User: The target is a HEAT repeat domain-containing protein from Eubacterium sp. AF19-12LB. What site does this antibody Fv face?

Target: MKHEKVEFTKINIYAVLYNLGRKEYFDNLVSMLNSKKYQNRNSVVNSLNDIANEDNKDMIINLLLEHKKKETAMSVIYTINDVIKEIEEMDDDDEESDE

Starting Fv: VH: EVQLVQSGAEVKKPGASVKVSCKASGYTDDSLKLYWVRQAPGQGLEWIGEIGPSKGKTNFNEKFKSRATLTVDTSTSTAYLELSSLRSEDTAVYYCARILASGYWGQGTLVTVSS VL: DIQMTQSPSSLSASVGDRVTITCKASQNISNHLAWFQQKPGKAPKGLIYSASNRFSGVPSRFSGSGSGTDFTLTISSLQPEDFATYYCQQKRKRPYTFGQGTKVEIK

Computed backbone of the complex, before any changes:
Amino acid sequence: MKHEKVEFTKINIYAVLYNLGRKEYFDNLVSMLNSKKYQNRNSVVNSLNDIANEDNKDMIINLLLEHKKKETAMSVIYTINDVIKEIEEMDDDDEESDE
Amino acid sequence: EVQLVQSGAEVKKPGASVKVSCKASGYTDDSLKLYWVRQAPGQGLEWIGEIGPSKGKTNFNEKFKSRATLTVDTSTSTAYLELSSLRSEDTAVYYCARILASGYWGQGTLVTVSS
Amino acid sequence: DIQMTQSPSSLSASVGDRVTITCKASQNISNHLAWFQQKPGKAPKGLIYSASNRFSGVPSRFSGSGSGTDFTLTISSLQPEDFATYYCQQKRKRPYTFGQGTKVEIK
Repeated sequence: MKHEKVEFTKINIYAVLYNLGRKEYFDNLVSMLNSKKYQNRNSVVNSLNDIANEDNKDMIINLLLEHKKKETAMSVIYTINDVIKEIEEMDDDDEESDE
Repeated sequence: EVQLVQSGAEVKKPGASVKVSCKASGYTDDSLKLYWVRQAPGQGLEWIGEIGPSKGKTNFNEKFKSRATLTVDTSTSTAYLELSSLRSEDTAVYYCARILASGYWGQGTLVTVSS
Repeated sequence: DIQMTQSPSSLSASVGDRVTITCKASQNISNHLAWFQQKPGKAPKGLIYSASNRFSGVPSRFSGSGSGTDFTLTISSLQPEDFATYYCQQKRKRPYTFGQGTKVEIK
């Protein structure tokens, strides 16, 4: 119980630090996909969606596809699928200016 | 491993249409965009367009936009490229690809346009 | 459209050689570059995405580098199975254009 709360707090801290420009915390965030609790693994997947941008989106998708191969919790699998769809389509609504 | 299996070779006359199918074999990851690319004989690769996984939104190379249609039949896990008003310069191998899933492409479909 | 120019158009090398292929974009594409390998009669296969990341299962002798307009694919020790044509593709701005290809022949 206390360990689970510490992991959840770490996940949130790593995502915040990454978004503040501390890009070195990306690996820390990804390592939390090894959490024994599926709720924490879901939290990691959602945090990866929150930090996704044009420069890291393909890396995030590939990490999630690799993790999905070993994931056993259906709720995490469904979250991964939804996040990949969202990231894949993040730039589809962008309008490029005519030159 | 996900495989993309495409329909067989086609021979068409100028002005006709062709519809190439691309079926995911086994369990597929429908969360990824599907890309269509072609390669004229002895030439390089040319991006035709893409279709998105959730809303079916399409984006096309402007060169093809007036003649190309991309669709997906989710019940059969089969995507289609239809190209109309064919010309001899449309002779090419047509590929479907889910590039981000280990860079996997279908085997290609040769479309020959000749009078 | 963003034009992608590869150099050289072809090269011959021996097994064990270090091979370098370059790709230049006509405008800044940040890191939005992929590399593909195509063997005769086969579909292309992905090697590198986002300029420097290998796809799963791609041997470590393949590496990518660069950002902006100048990109490099390196094969650190050429193997017989690396005989192929290599293409770069930009995915920064539609249409997602390819380079013209580099044919690698093994002596």

Reply: A mostly helical, strongly acidic surface between Glu54 and Glu95, with hydrophobic residues such as Ile61, Leu65 and Ile84. All structures and effects here are computed, not measured. Numbering is sequential along each chain; antibody residues carry VH or VL, and the rest are the target's.

User: What do VH S31I and VL S30R do?

Reply: Predicted affinity increases, and this mutant becomes the parent. VH Ile31 loses serine's hydrogen bond to the Asn81 backbone but still rests against Asn81, Ile84 and Lys85. VL Arg30 turns a glancing contact into salt bridges with Glu54 and Asp55. Either mutation could contribute.

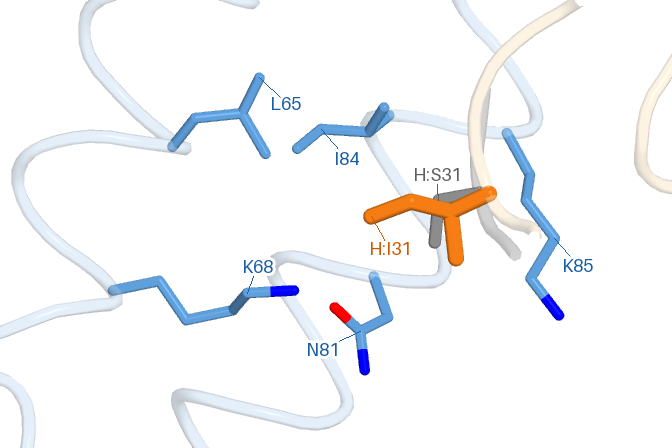
VH S31I, with the old side chain gray, the new one orange, and target Asn81, Ile84 and Lys85 blue. Each close-up shows one of several predicted models, with close polar atoms joined by dashes; the description keeps to bonds found in a majority of the models.

User: And VH L32A with VL R30K?

Reply: Predicted affinity decreases sharply. VH Leu32 lies against Leu65 and Glu88, whereas alanine only grazes Glu88. VL Lys30 keeps both salt bridges, so lost packing is the likelier cause.

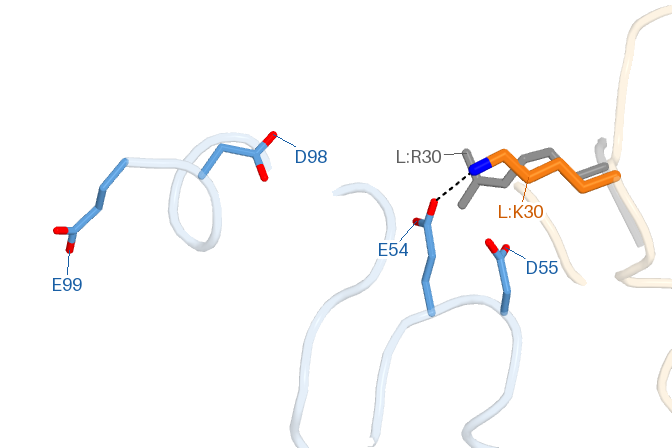
VL R30K with target Glu54 and Asp55.

User: What about VH Y27S with VL R30Y?

Reply: They are predicted to diminish binding. VH Ser27 loses only a faint contact with Lys68, while VL Tyr30 gives up the salt bridges to Glu54 and Asp55, suggesting that this loop prefers a positive partner.

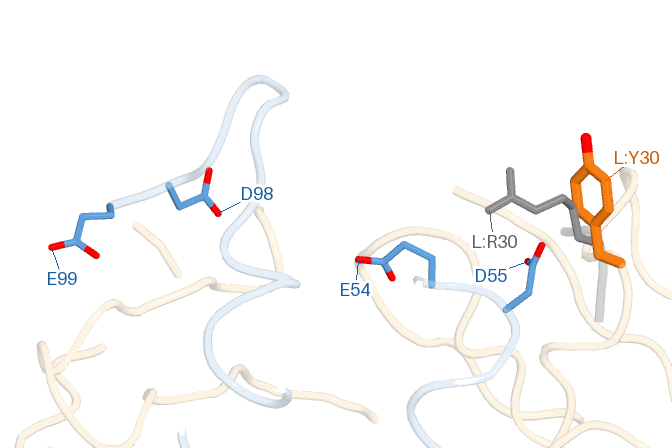
VL R30Y with target Glu54 and Asp55.

User: Suppose VL R30Y comes with VH K33Y instead?

Reply: Predicted affinity decreases steeply. The VL Arg30 bridges vanish again, and VH Tyr33, though still against Glu88, cannot replace lysine's bridges to Asp91 and Asp92. Charge pairing suffers at both ends of the site.

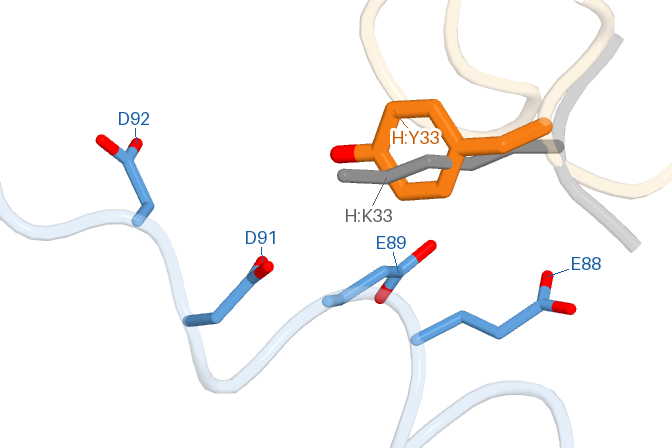
VH K33Y with target Glu88, Asp91 and Asp92.

User: How do VH T28D and VH G52N fare?

Reply: They are predicted to boost binding, and both pass into the new parent. VH Asp28 meets Leu65 and pairs with Lys68, where threonine had no lasting contact. VH Asn52 hydrogen-bonds to Asp92 and the Glu88 backbone, where glycine merely brushed Glu89. Their contributions cannot be separated.

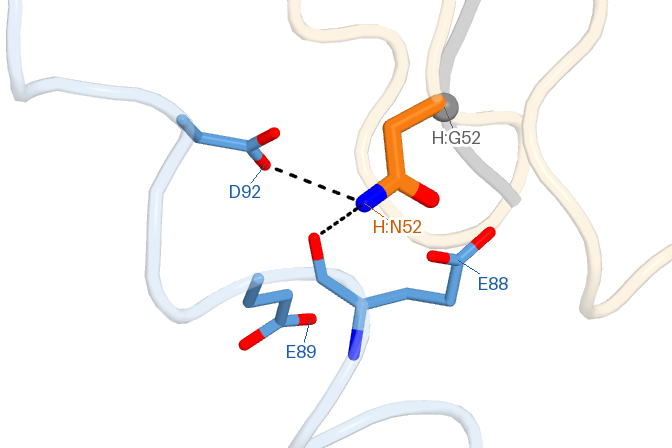
VH G52N with target Glu88, Glu89 and Asp92.

User: What of VH S54N with VL Y49W?

Reply: Predicted affinity decreases. VH Asn54 trades a hydrogen bond to Glu89 for contact with Lys85. VL Trp49 still covers Asp58, Met59 and Asn62 but lacks tyrosine's hydrogen bond to Asn62. VL Lys91 also loses its bridge to Asp58, perhaps disturbed by the larger ring.

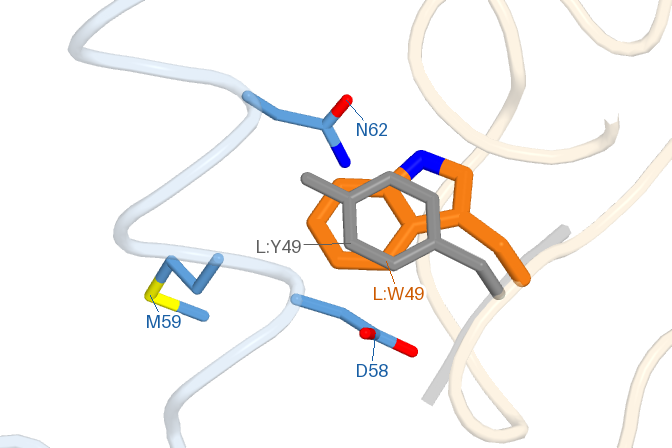
VL Y49W with target Asp58, Met59 and Asn62.

User: And VH D30S with VH N59G?

Reply: This mutant is predicted to diminish binding. VH Asp30 only skimmed Lys85, but VH Asn59 hydrogen-bonded to the Asp92 backbone, and neither replacement holds a contact. The bridge from VL Arg94 to Asp91 goes too.

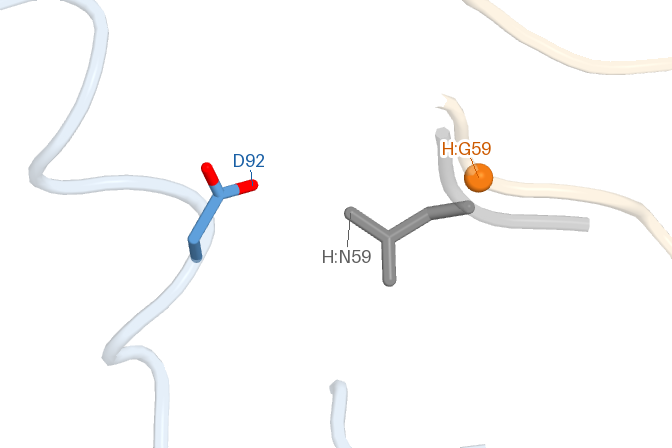
VH N59G with target Asp92.

User: What happens with VH L100E and VL R94G?

Reply: Predicted affinity decreases greatly, and the complex cannot be modelled reliably, so the new contacts are unknown. In the parent, VH Leu100 sits against Asp58 and Ile61, and VL Arg94 pairs with Asp91. Adding an acid and removing a base plausibly both work against this negative surface.

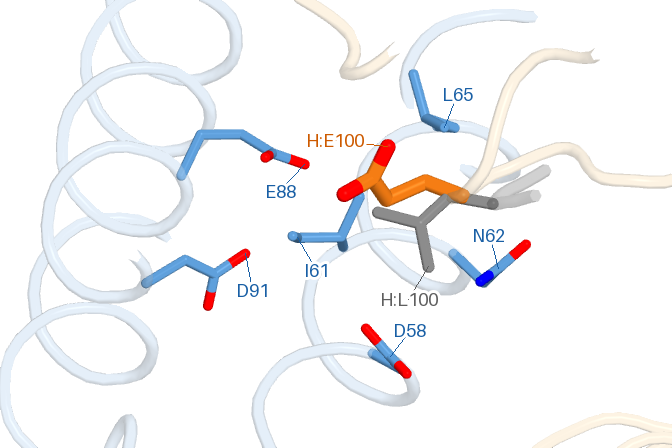
VH L100E with target Asp58, Ile61 and Glu88.

User: How about VH S102G with VL K91R?

Reply: Predicted affinity is essentially unchanged, and the parent stays. VH position 102 has no stable contact either way. VL Arg91 loses lysine's salt bridge to Asp58, suggesting that this bridge is dispensable.

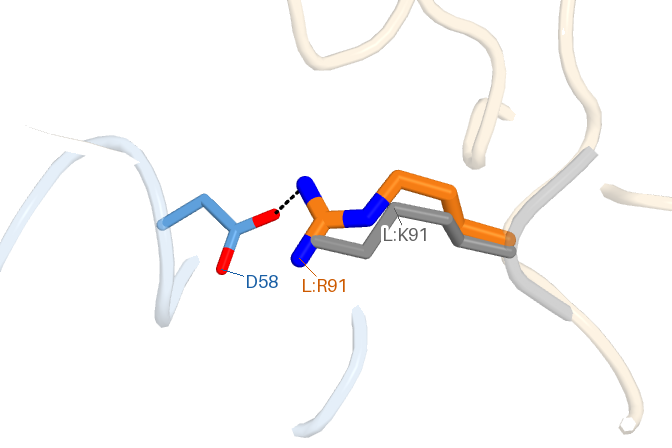
VL K91R with target Asp58.

User: And VH L100H with VH A101Q?

Reply: Predicted affinity decreases. VH His100 keeps leucine's packing partners and adds hydrogen bonds to Asp58 and Glu88. VH Gln101 reaches Leu65 but loses alanine's backbone hydrogen bond to Asn62. VL Tyr49 also loses its bond to Asn62, and VL Arg94 its bridge to Asp91, which may outweigh the gains.

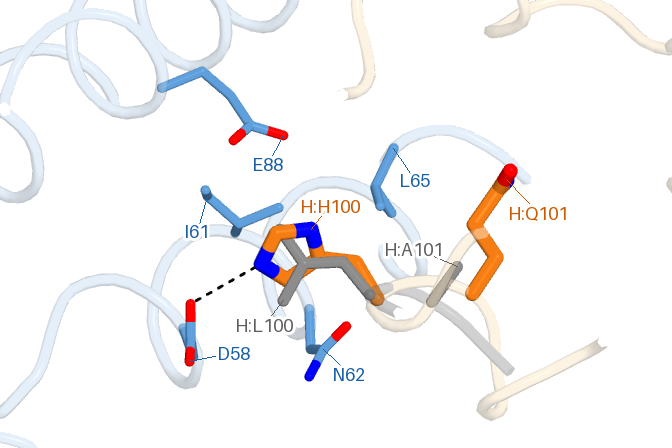
VH L100H and VH A101Q with target Asp58, Asn62, Leu65 and Glu88.

User: What do VL R30S and VL K91E do?

Reply: They are predicted to diminish binding. VL Ser30 offers a hydrogen bond to Asp55 in place of arginine's salt bridges. VL Glu91 sets a negative charge beside Asp58, probably turning attraction into repulsion.

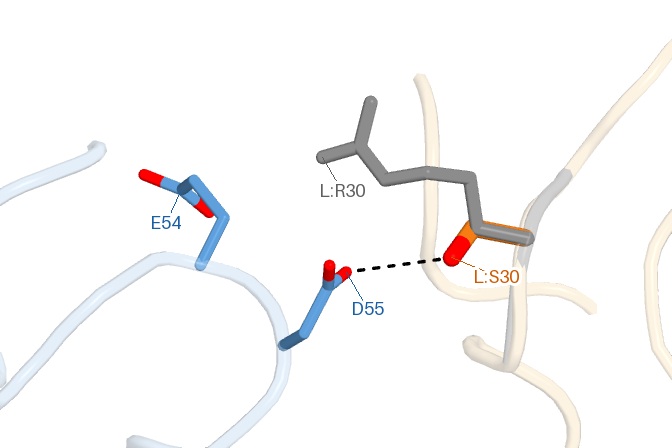
VL R30S with target Glu54 and Asp55.

User: What about VH L32N with VH N59F?

Reply: Predicted affinity decreases. VH Phe59 swaps the hydrogen bond to Asp92 for packing along Asp92, Glu95, Glu96 and Ser97. VH Asn32 bonds to Glu88 but leaves Leu65, and VH Ile31 loses Ile84 and Lys85. Contacts with the target's tail apparently cannot replace packing against its helices.

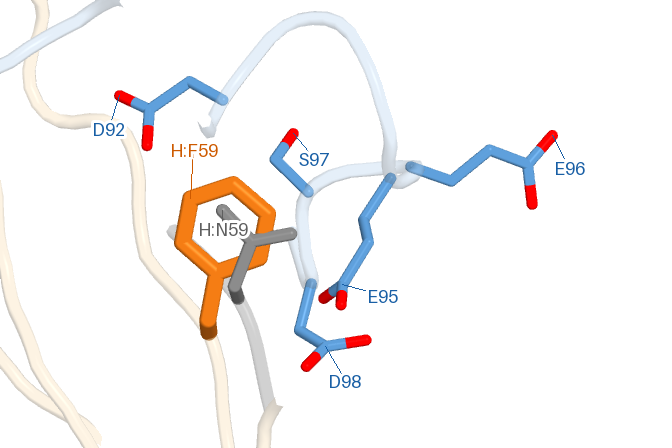
VH N59F with target Asp92, Glu95, Glu96 and Ser97.

User: And VH I31L with VL Y49F?

Reply: Predicted affinity holds about level, so the parent is retained. VH Leu31 touches the same residues as isoleucine. VL Phe49 preserves the ring's packing without the Asn62 hydrogen bond, implying that the ring matters more than the hydroxyl.

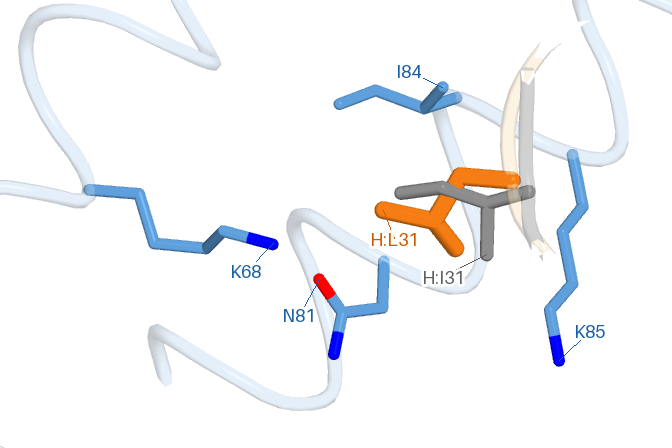
VH I31L with target Asn81, Ile84 and Lys85.

User: How do VL S50P and VL R94H fare?

Reply: They are predicted to diminish binding severely. VL Pro50 meets Met59, where serine grazed Asp55 and Asp58. VL His94 stays against Glu95 but loses arginine's salt bridge and hydrogen bond to Asp91. Histidine is shorter and mostly neutral, and proline may distort its loop.

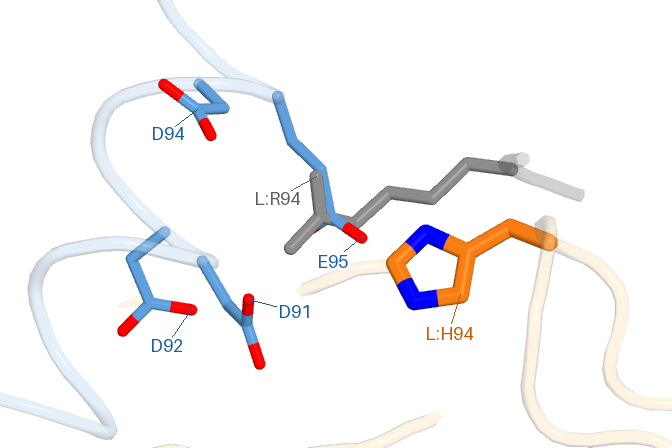
VL R94H with target Asp91 and Glu95.

User: What of VL R30Y with VL K93I?

Reply: Predicted affinity decreases. VL Tyr30 forfeits the bridges to Glu54 and Asp55, and VL Ile93 loses lysine's light touch on Glu95. Both remove positive charge near acids, a likely cost.

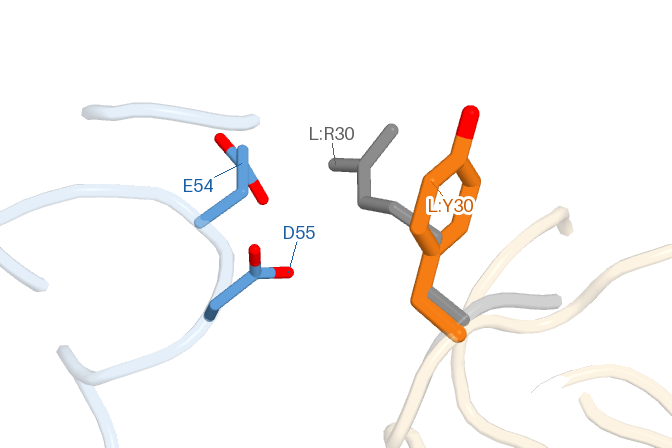
VL R30Y with target Glu54 and Asp55.

User: And VL Y49L with VL S50R?

Reply: Predicted affinity decreases sharply. VL Leu49 retains Asp58 but loses Met59 and Asn62. VL Arg50 gains a bridge to Asp58 that serine lacked, yet approaches the target's positive Lys57, while VL Arg30 and VL Arg92 lose their bridges to Glu54. Added positive charge seems to need the right placement.

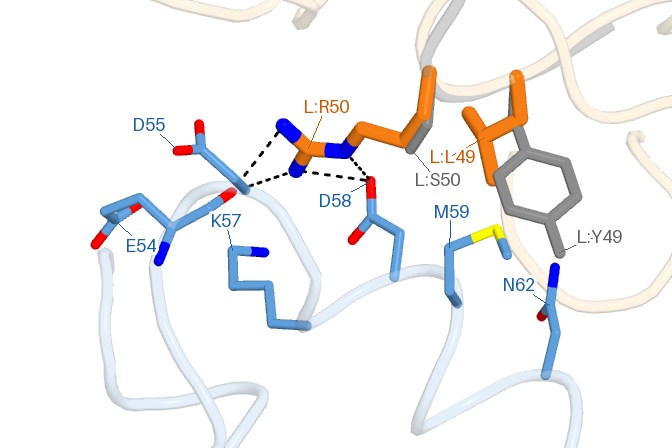
VL Y49L and VL S50R with target Glu54, Lys57, Asp58, Met59 and Asn62.

User: What happens with VH L100H and VH A101E?

Reply: The pair is predicted to diminish binding. VH His100 keeps its packing and bonds to Glu88; VH Glu101 keeps the backbone bond to Asn62 and gains Leu65. VH Lys33 and VL Tyr49 lose hydrogen bonding, but the contacts do not clearly explain the result.

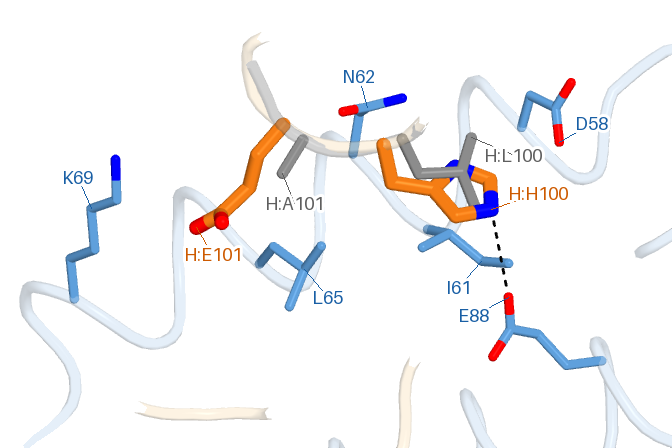
VH L100H and VH A101E with target Asp58, Asn62, Leu65 and Glu88.

User: Which design comes out best?

Reply: The parent carrying VH T28D, VH S31I, VH G52N and VL S30R. Its predicted affinity is above that of the start, and its interface is modelled with confidence.

Final Fv: VH: EVQLVQSGAEVKKPGASVKVSCKASGYDDDILKLYWVRQAPGQGLEWIGEINPSKGKTNFNEKFKSRATLTVDTSTSTAYLELSSLRSEDTAVYYCARILASGYWGQGTLVTVSS VL: DIQMTQSPSSLSASVGDRVTITCKASQNIRNHLAWFQQKPGKAPKGLIYSASNRFSGVPSRFSGSGSGTDFTLTISSLQPEDFATYYCQQKRKRPYTFGQGTKVEIK

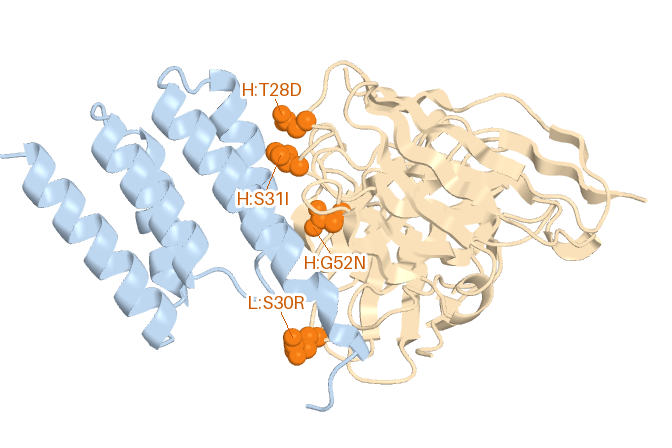
The final complex, with the target pale blue, the Fv pale orange and the mutated side chains as orange spheres.

User: So what does this target want from a binder?

Reply: The mutations come in pairs, so preferences at single positions are inferences. The predictions favor positive side chains at both acidic ends: VL Arg30 facing Glu54 and Asp55, and VH Lys33 and VL Arg94 around Asp91 and Asp92. Between them, they favor aliphatic packing from isoleucine or leucine at VH 31 and leucine at VH 32 and VH 100, with a small VH Ala101 and tyrosine or phenylalanine at VL 49. VH Asn52 and VH Asn59 supply hydrogen bonds around Asp92, and VH Asp28 suits Lys68.

They argue against removing those positive anchors, placing acids beside Asp58 or a base beside the target's Lys57, making the packing leucines small or polar, and putting leucine or tryptophan at VL 49.